Client: The target is the aminoacyl carrier protein from Tsukamurella: MLVGGAVDEAIRSIVAAHGRLTRPIAEIAGGDDLFALGLTSHAAVNVMLAIEDRFTIEFPDASMTKNTFSTLDSLAATVRELAG

The starting minibinder is: SNPEIVRRLKEQLIAAAKEIIPILERAIEISEAGEDPAEEERLKRIAKEKFAGFLVLFKRFKRESGSPELLRRVLLNPDIAYMLILLFQVFPYN

Consultant: All structures and outcomes here come from computational predictions, not from laboratory measurements.

Client: What does glycine in place of the binder's Leu75 do?

Consultant: It causes a large predicted loss. Leu75, in the binder's third helix, rests against the target's Val45 and Asn46, while the mutant cannot be placed reliably on the target. Glycine removes that hydrophobic side chain and may also loosen the helix.

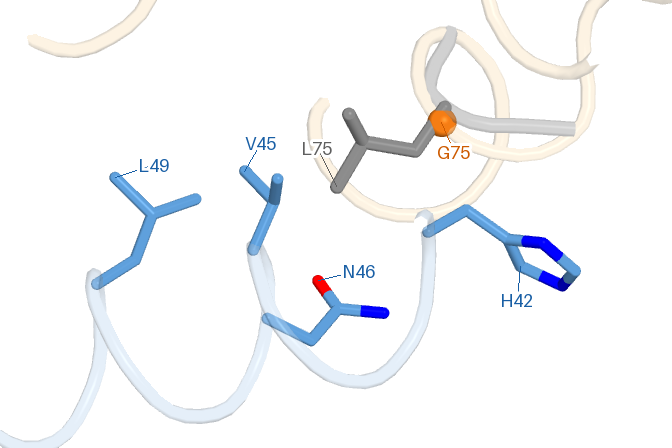
Glycine (orange) in place of Leu75 (gray), overlaid on the parent pose, with target His42, Val45, Asn46 and Leu49 (blue). In every panel, a dashed line is a polar contact in that particular model; the description keeps to bonds found in a majority of the models.

Client: And aspartate in place of Ile85?

Consultant: Predicted binding is much stronger. Ile85, in the fourth helix, only grazes the target's Ser41, whereas aspartate hydrogen bonds to it, so a polar partner probably suits that serine better. Elsewhere, binder Arg72 no longer sits near the like-charged target Arg20, and binder Phe88 loses contact with target Met64. This mutant becomes the parent sequence.

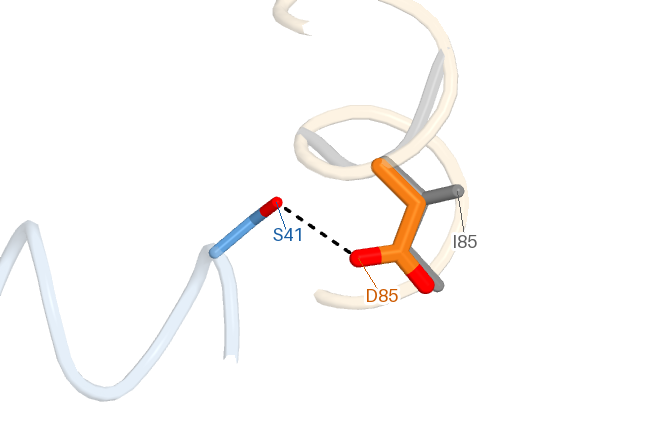
Aspartate in place of Ile85, beside target Ser41.

Client: How about asparagine in place of Phe88?

Consultant: Predicted binding is greatly reduced. From the fourth helix, the phenylalanine nestles against target Phe35, Ser41, Thr65, Lys66 and Phe69. The mutant has no dependable binding mode, plausibly because a small polar amide cannot fill this partly aromatic site.

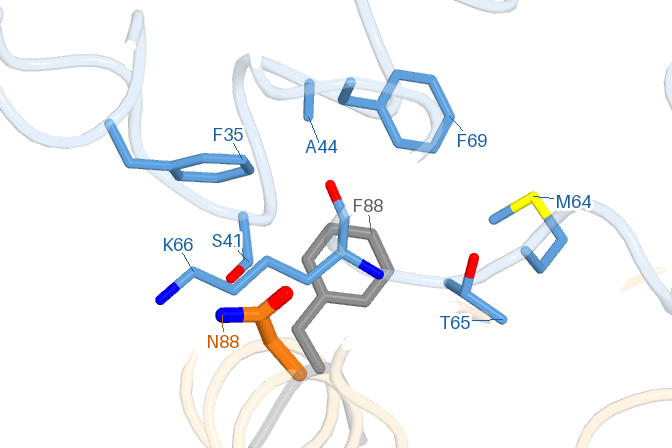
Asparagine in place of Phe88, overlaid on the parent pose, with target Phe35, Ser41 and Phe69.

Client: What about valine in place of Phe88?

Consultant: That is a far poorer predicted binder, and its position on the target is uncertain. Valine is hydrophobic, but its short, branched side chain probably cannot reach target Phe35 and Phe69 as the ring does.

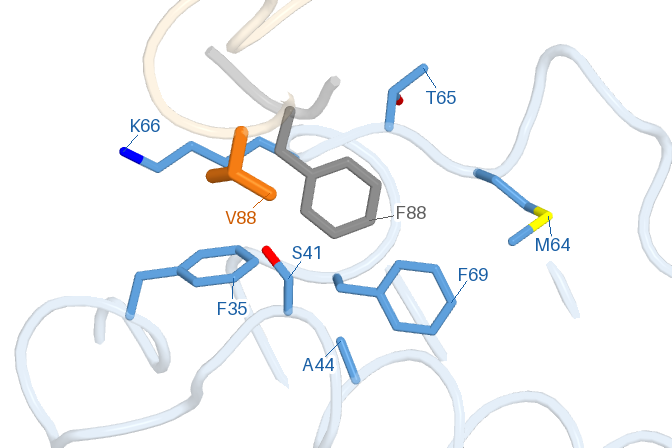
Valine in place of Phe88, with target Phe35, Lys66 and Phe69.

Client: What happens with tyrosine in place of Phe51?

Consultant: The predicted effect is strongly negative. Phe51, in the second helix, lies against target Met64, which tyrosine hardly reaches. Binder Phe91 also loses its backbone hydrogen bond with target Lys66, although binder Ala81 and Asp85 gain contacts with target His42 and Ser41, respectively. The added hydroxyl may be hard to accommodate beside the nonpolar methionine.

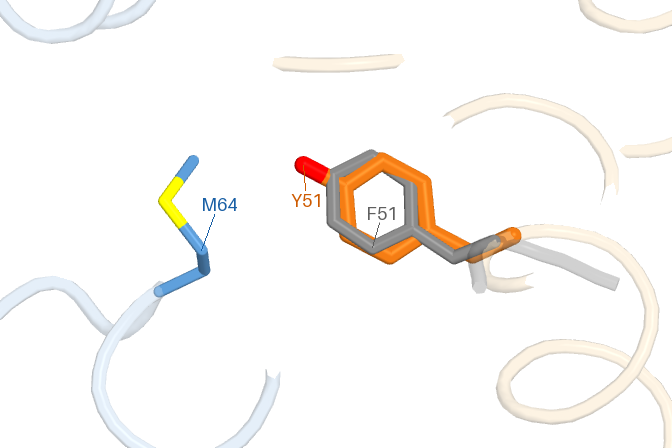
Tyrosine in place of Phe51, with target Met64.

Client: And methionine in place of Phe88?

Consultant: Predicted binding is much weaker, and no convincing complex emerges. Methionine offers length and hydrophobicity, but a flexible chain presumably cannot reproduce the flat surface that phenylalanine presents to the target's aromatic residues.

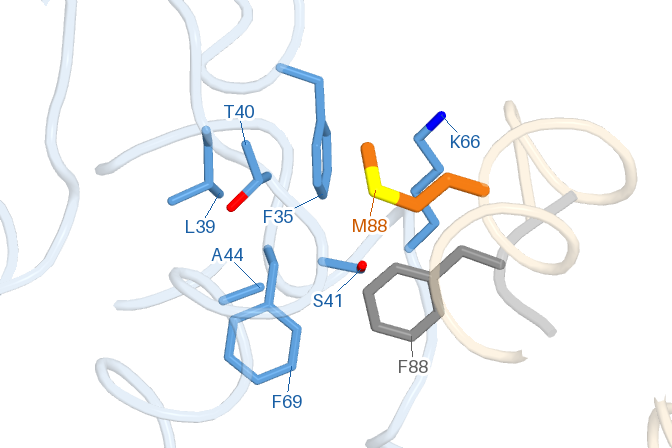
Methionine in place of Phe88, with target Phe35, Leu39, Ser41 and Phe69.

Client: How does leucine in place of Asn94 fare?

Consultant: It brings a large predicted loss. Asn94 ends the binder's terminal loop and hydrogen bonds to target Thr65 and Thr68, with its backbone also bonding to Thr65. Leucine merely leans on target Ser63 and Thr65. This hydroxyl-rich patch seems to prefer a hydrogen-bonding partner.

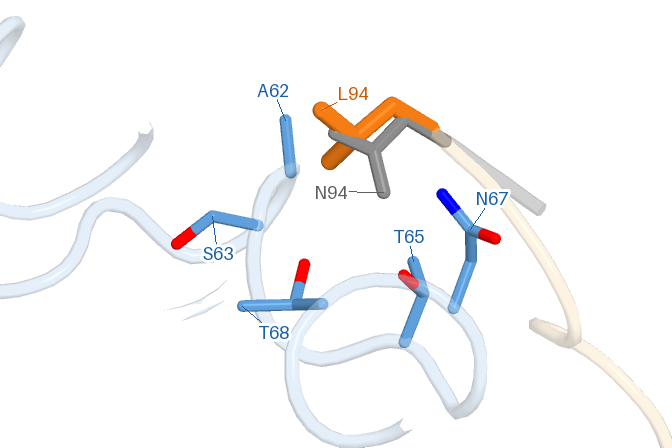
Leucine in place of Asn94, with target Ser63, Thr65 and Thr68.

Client: What does serine in place of Phe88 give?

Consultant: A much poorer predicted binder, with no trustworthy placement. Serine is small and polar, and likely leaves the space beside target Phe35 and Phe69 empty.

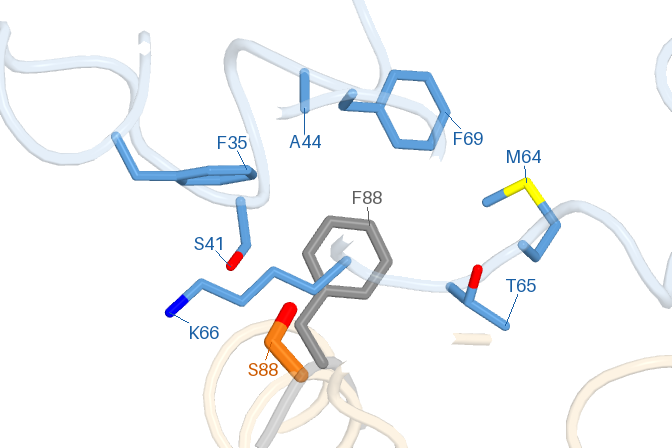
Serine in place of Phe88, overlaid on the parent pose, with target Phe35, Thr65 and Phe69.

Client: And aspartate in place of Pro92?

Consultant: Predicted binding is sharply reduced. Pro92, in the terminal loop, makes a backbone-to-backbone hydrogen bond with target Asn67, and the mutant's arrangement is unresolved. That bond does not itself require proline, so the ring may matter by holding the loop in shape.

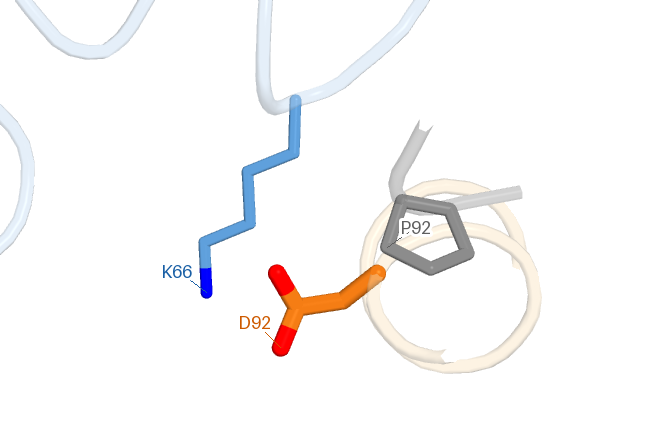
Aspartate in place of Pro92, with target Lys66.

Client: What about aspartate in place of Phe88?

Consultant: The predicted effect is strongly negative. Aspartate touches target Thr40 and Ser41 and hydrogen bonds to the serine's side chain and backbone, but the aromatic contacts vanish. The binder shifts: its Lys59 and Phe91 gain contacts, while its Phe51, Leu76 and Leu84 leave target Met64, His42 and Val45, respectively. The new bonds apparently cannot repay the lost packing.

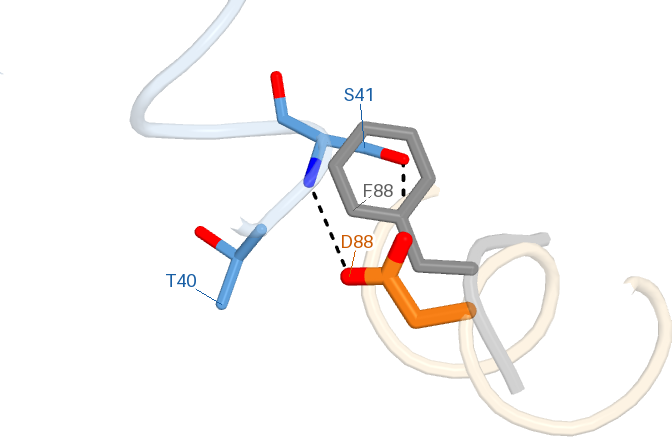
Aspartate in place of Phe88, with the parent overlaid on the new pose, beside target Thr40 and Ser41.

Client: And tryptophan in place of Phe88?

Consultant: Predicted binding is far weaker, and the mutant lacks a reliable docking position. Tryptophan is aromatic, but its larger ring system may not fit where phenylalanine meets target Phe35 and Phe69. Shape seems to count alongside chemistry.

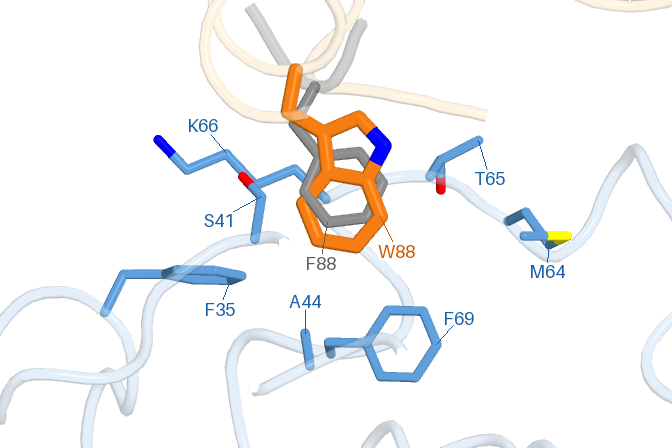
Tryptophan in place of Phe88, with target Phe35, Ala44 and Phe69.

Client: How about arginine in place of Lys59?

Consultant: Predicted binding is improved. In the parent sequence, this second-helix lysine forms a salt bridge with target Glu58. Arginine keeps that bridge, lies along Glu58, and adds a salt bridge to target Glu52 and a hydrogen bond to the backbone of target Phe59. Its broad guanidinium group probably helps by engaging these partners together. Binder Lys62 also bonds to the backbone of target Leu49, though binder Arg72 is again near target Arg20. The substitution joins the parent sequence.

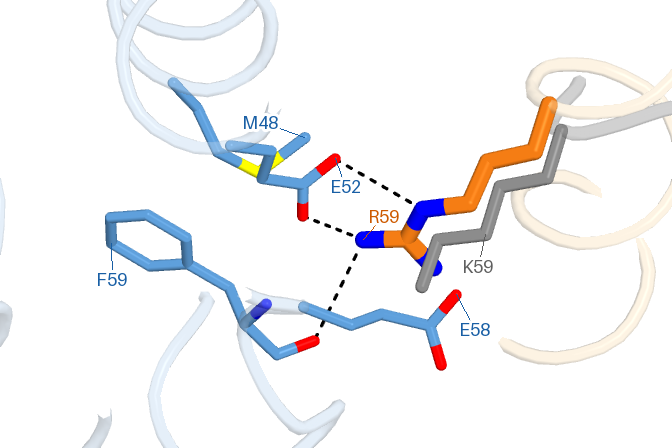
Arginine in place of Lys59, with target Glu52, Glu58 and Phe59.

Client: What does tyrosine in place of Arg59 do?

Consultant: It produces a large predicted loss, leaving the complex poorly defined. A neutral ring cannot make arginine's salt bridges with target Glu52 and Glu58, which suggests that this acidic patch needs a positive charge.

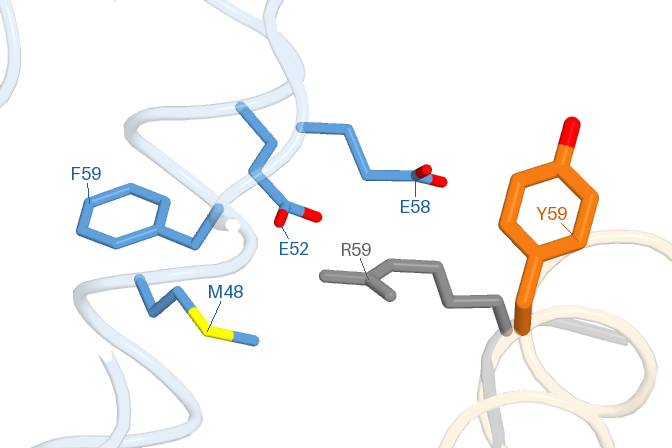
Tyrosine in place of Arg59, overlaid on the parent pose, with target Glu52, Glu58 and Phe59.

Client: And leucine in place of Asn94, now that the binder carries Arg59?

Consultant: Predicted binding is again much weaker. Hydrogen bonds to target Thr65 and Thr68 give way to simple contact with target Ser63. The same outcome in both backgrounds supports a role for those bonds.

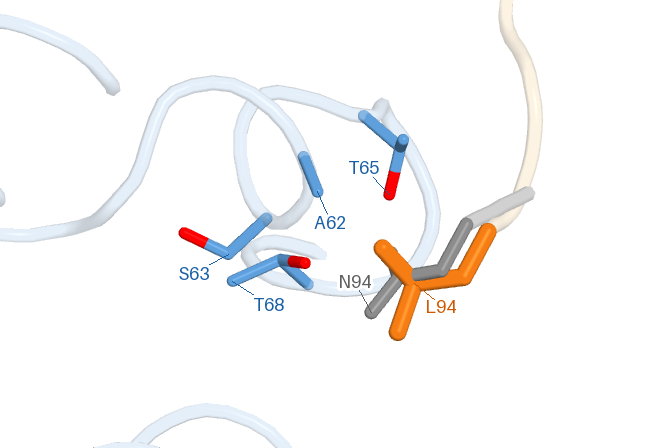
Leucine in place of Asn94, with target Ala62, Ser63, Thr65 and Thr68.

Client: What about glutamine in place of Phe88?

Consultant: This mutant is a far poorer predicted binder, without a credible bound arrangement. In the current parent sequence, the ring touches target Ala44 as well as its earlier neighbors. Glutamine is longer than asparagine, but probably too polar and flexible to stand in for it.

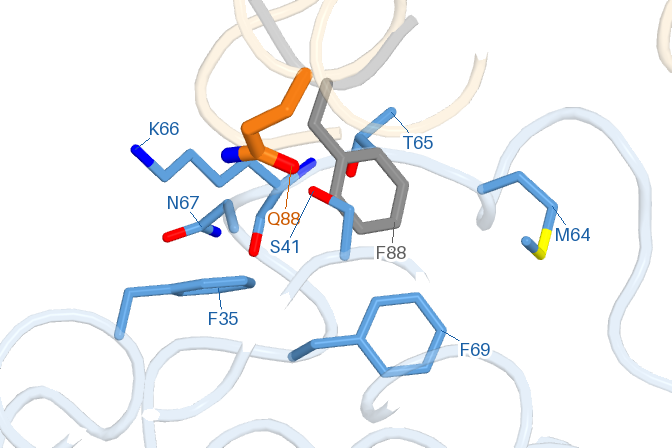
Glutamine in place of Phe88, overlaid on the parent pose, with target Phe35, Ser41 and Phe69.

Client: How does leucine in place of Pro92 fare?

Consultant: The predicted effect is strongly negative. The parent's backbone bond with target Asn67 cannot be assessed in the mutant, whose placement is too uncertain. With a hydrophobic replacement faring badly just as a charged one does, proline's backbone constraint is a plausible explanation.

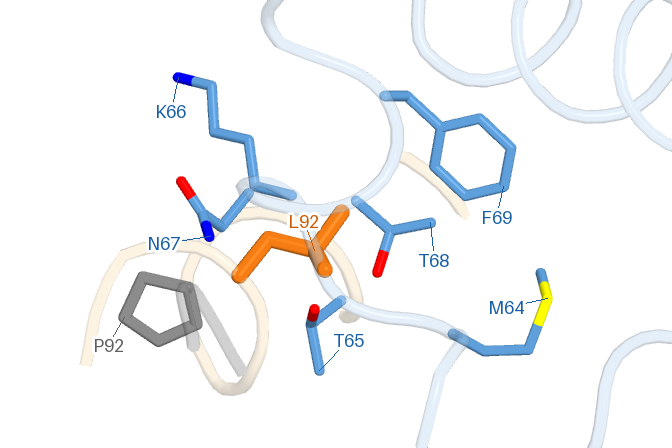
Leucine in place of Pro92, overlaid on the parent pose, with target Thr65, Lys66 and Asn67.

Client: And leucine in place of Phe58?

Consultant: That yields a predicted gain. Both side chains reach from the second helix to target Leu49, while binder Lys62 trades its hydrogen bond to that residue's backbone for packing against it. The smaller leucine may let its neighbors settle better, but the contacts do not clearly explain the gain. It is kept in the parent sequence.

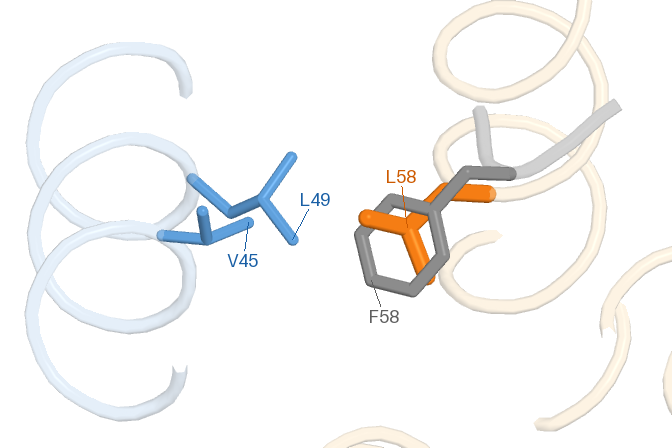
Leucine in place of Phe58, with target Val45 and Leu49.

Client: What happens with threonine in place of Tyr93?

Consultant: Predicted binding is essentially unchanged. Either residue at this loop position touches target Asn67, so the ring appears dispensable. Binder Asn94 loses its hydrogen bond to target Thr68 at little apparent cost. The parent sequence retains tyrosine.

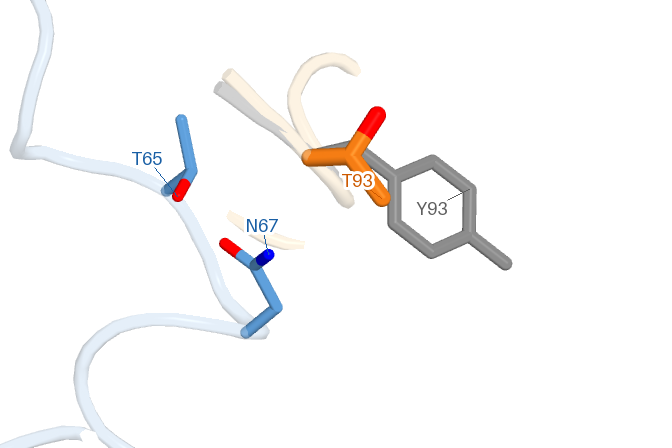
Threonine in place of Tyr93, with target Thr65 and Asn67.

Client: And aspartate in place of Phe88 in this parent sequence?

Consultant: Predicted binding is greatly reduced. Aspartate again hydrogen bonds to target Ser41, abandons target Phe35 and Phe69, and comes with a shifted binder. Despite some new contacts, binder Phe51 and Leu55 leave target Met64, and binder Lys48 loses its bond to the backbone of target Asp61. The ring seems to help position the whole interface.

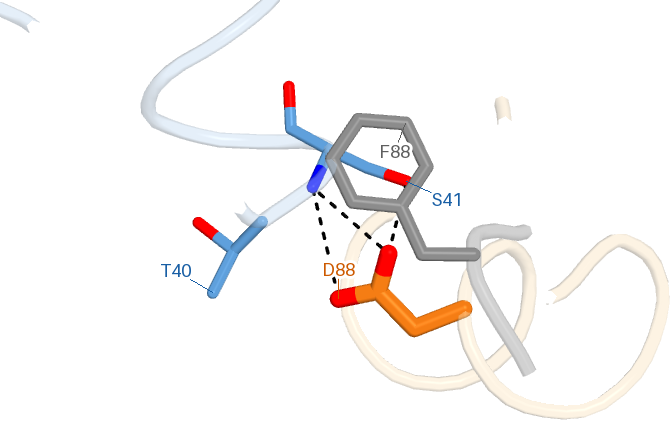
Aspartate in place of Phe88, with the parent overlaid on the new pose, near target Thr40 and Ser41.

Client: Which design ranks highest overall?

Consultant: The one with aspartate in place of Ile85, arginine in place of Lys59 and leucine in place of Phe58. Its predicted binding is much stronger than the starting design's, and its interface is modelled with confidence: SNPEIVRRLKEQLIAAAKEIIPILERAIEISEAGEDPAEEERLKRIAKEKFAGFLVLLRRFKRESGSPELLRRVLLNPDIAYMLDLLFQVFPYN

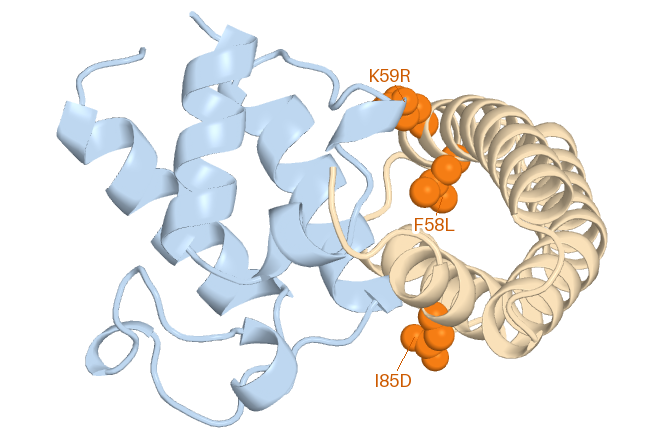
The final complex, with the target pale blue, the binder pale orange and the substituted side chains as orange spheres.

Client: So what does this target want from a binder?

Consultant: The predictions favor phenylalanine at binder position 88, against target Phe35 and Phe69, and at 51, against target Met64. They favor leucine at 75, on target Val45 and Asn46, and at 58, on target Leu49.

Around that packing, they favor matched polar groups: aspartate at 85 for target Ser41, arginine at 59 for the acidic patch around target Glu52 and Glu58, and asparagine at 94 for target Thr65 and Thr68. Proline is preferred at 92, where the binder's loop pairs with the target's backbone, while 93 accepts tyrosine or threonine.

They argue against glycine at 75, tyrosine at 51 or 59, leucine at 94, and aspartate or leucine at 92. Above all, they favor leaving the binder's Phe88 alone, since every replacement tried, whether polar, charged, aliphatic or a larger aromatic, brings a large predicted loss.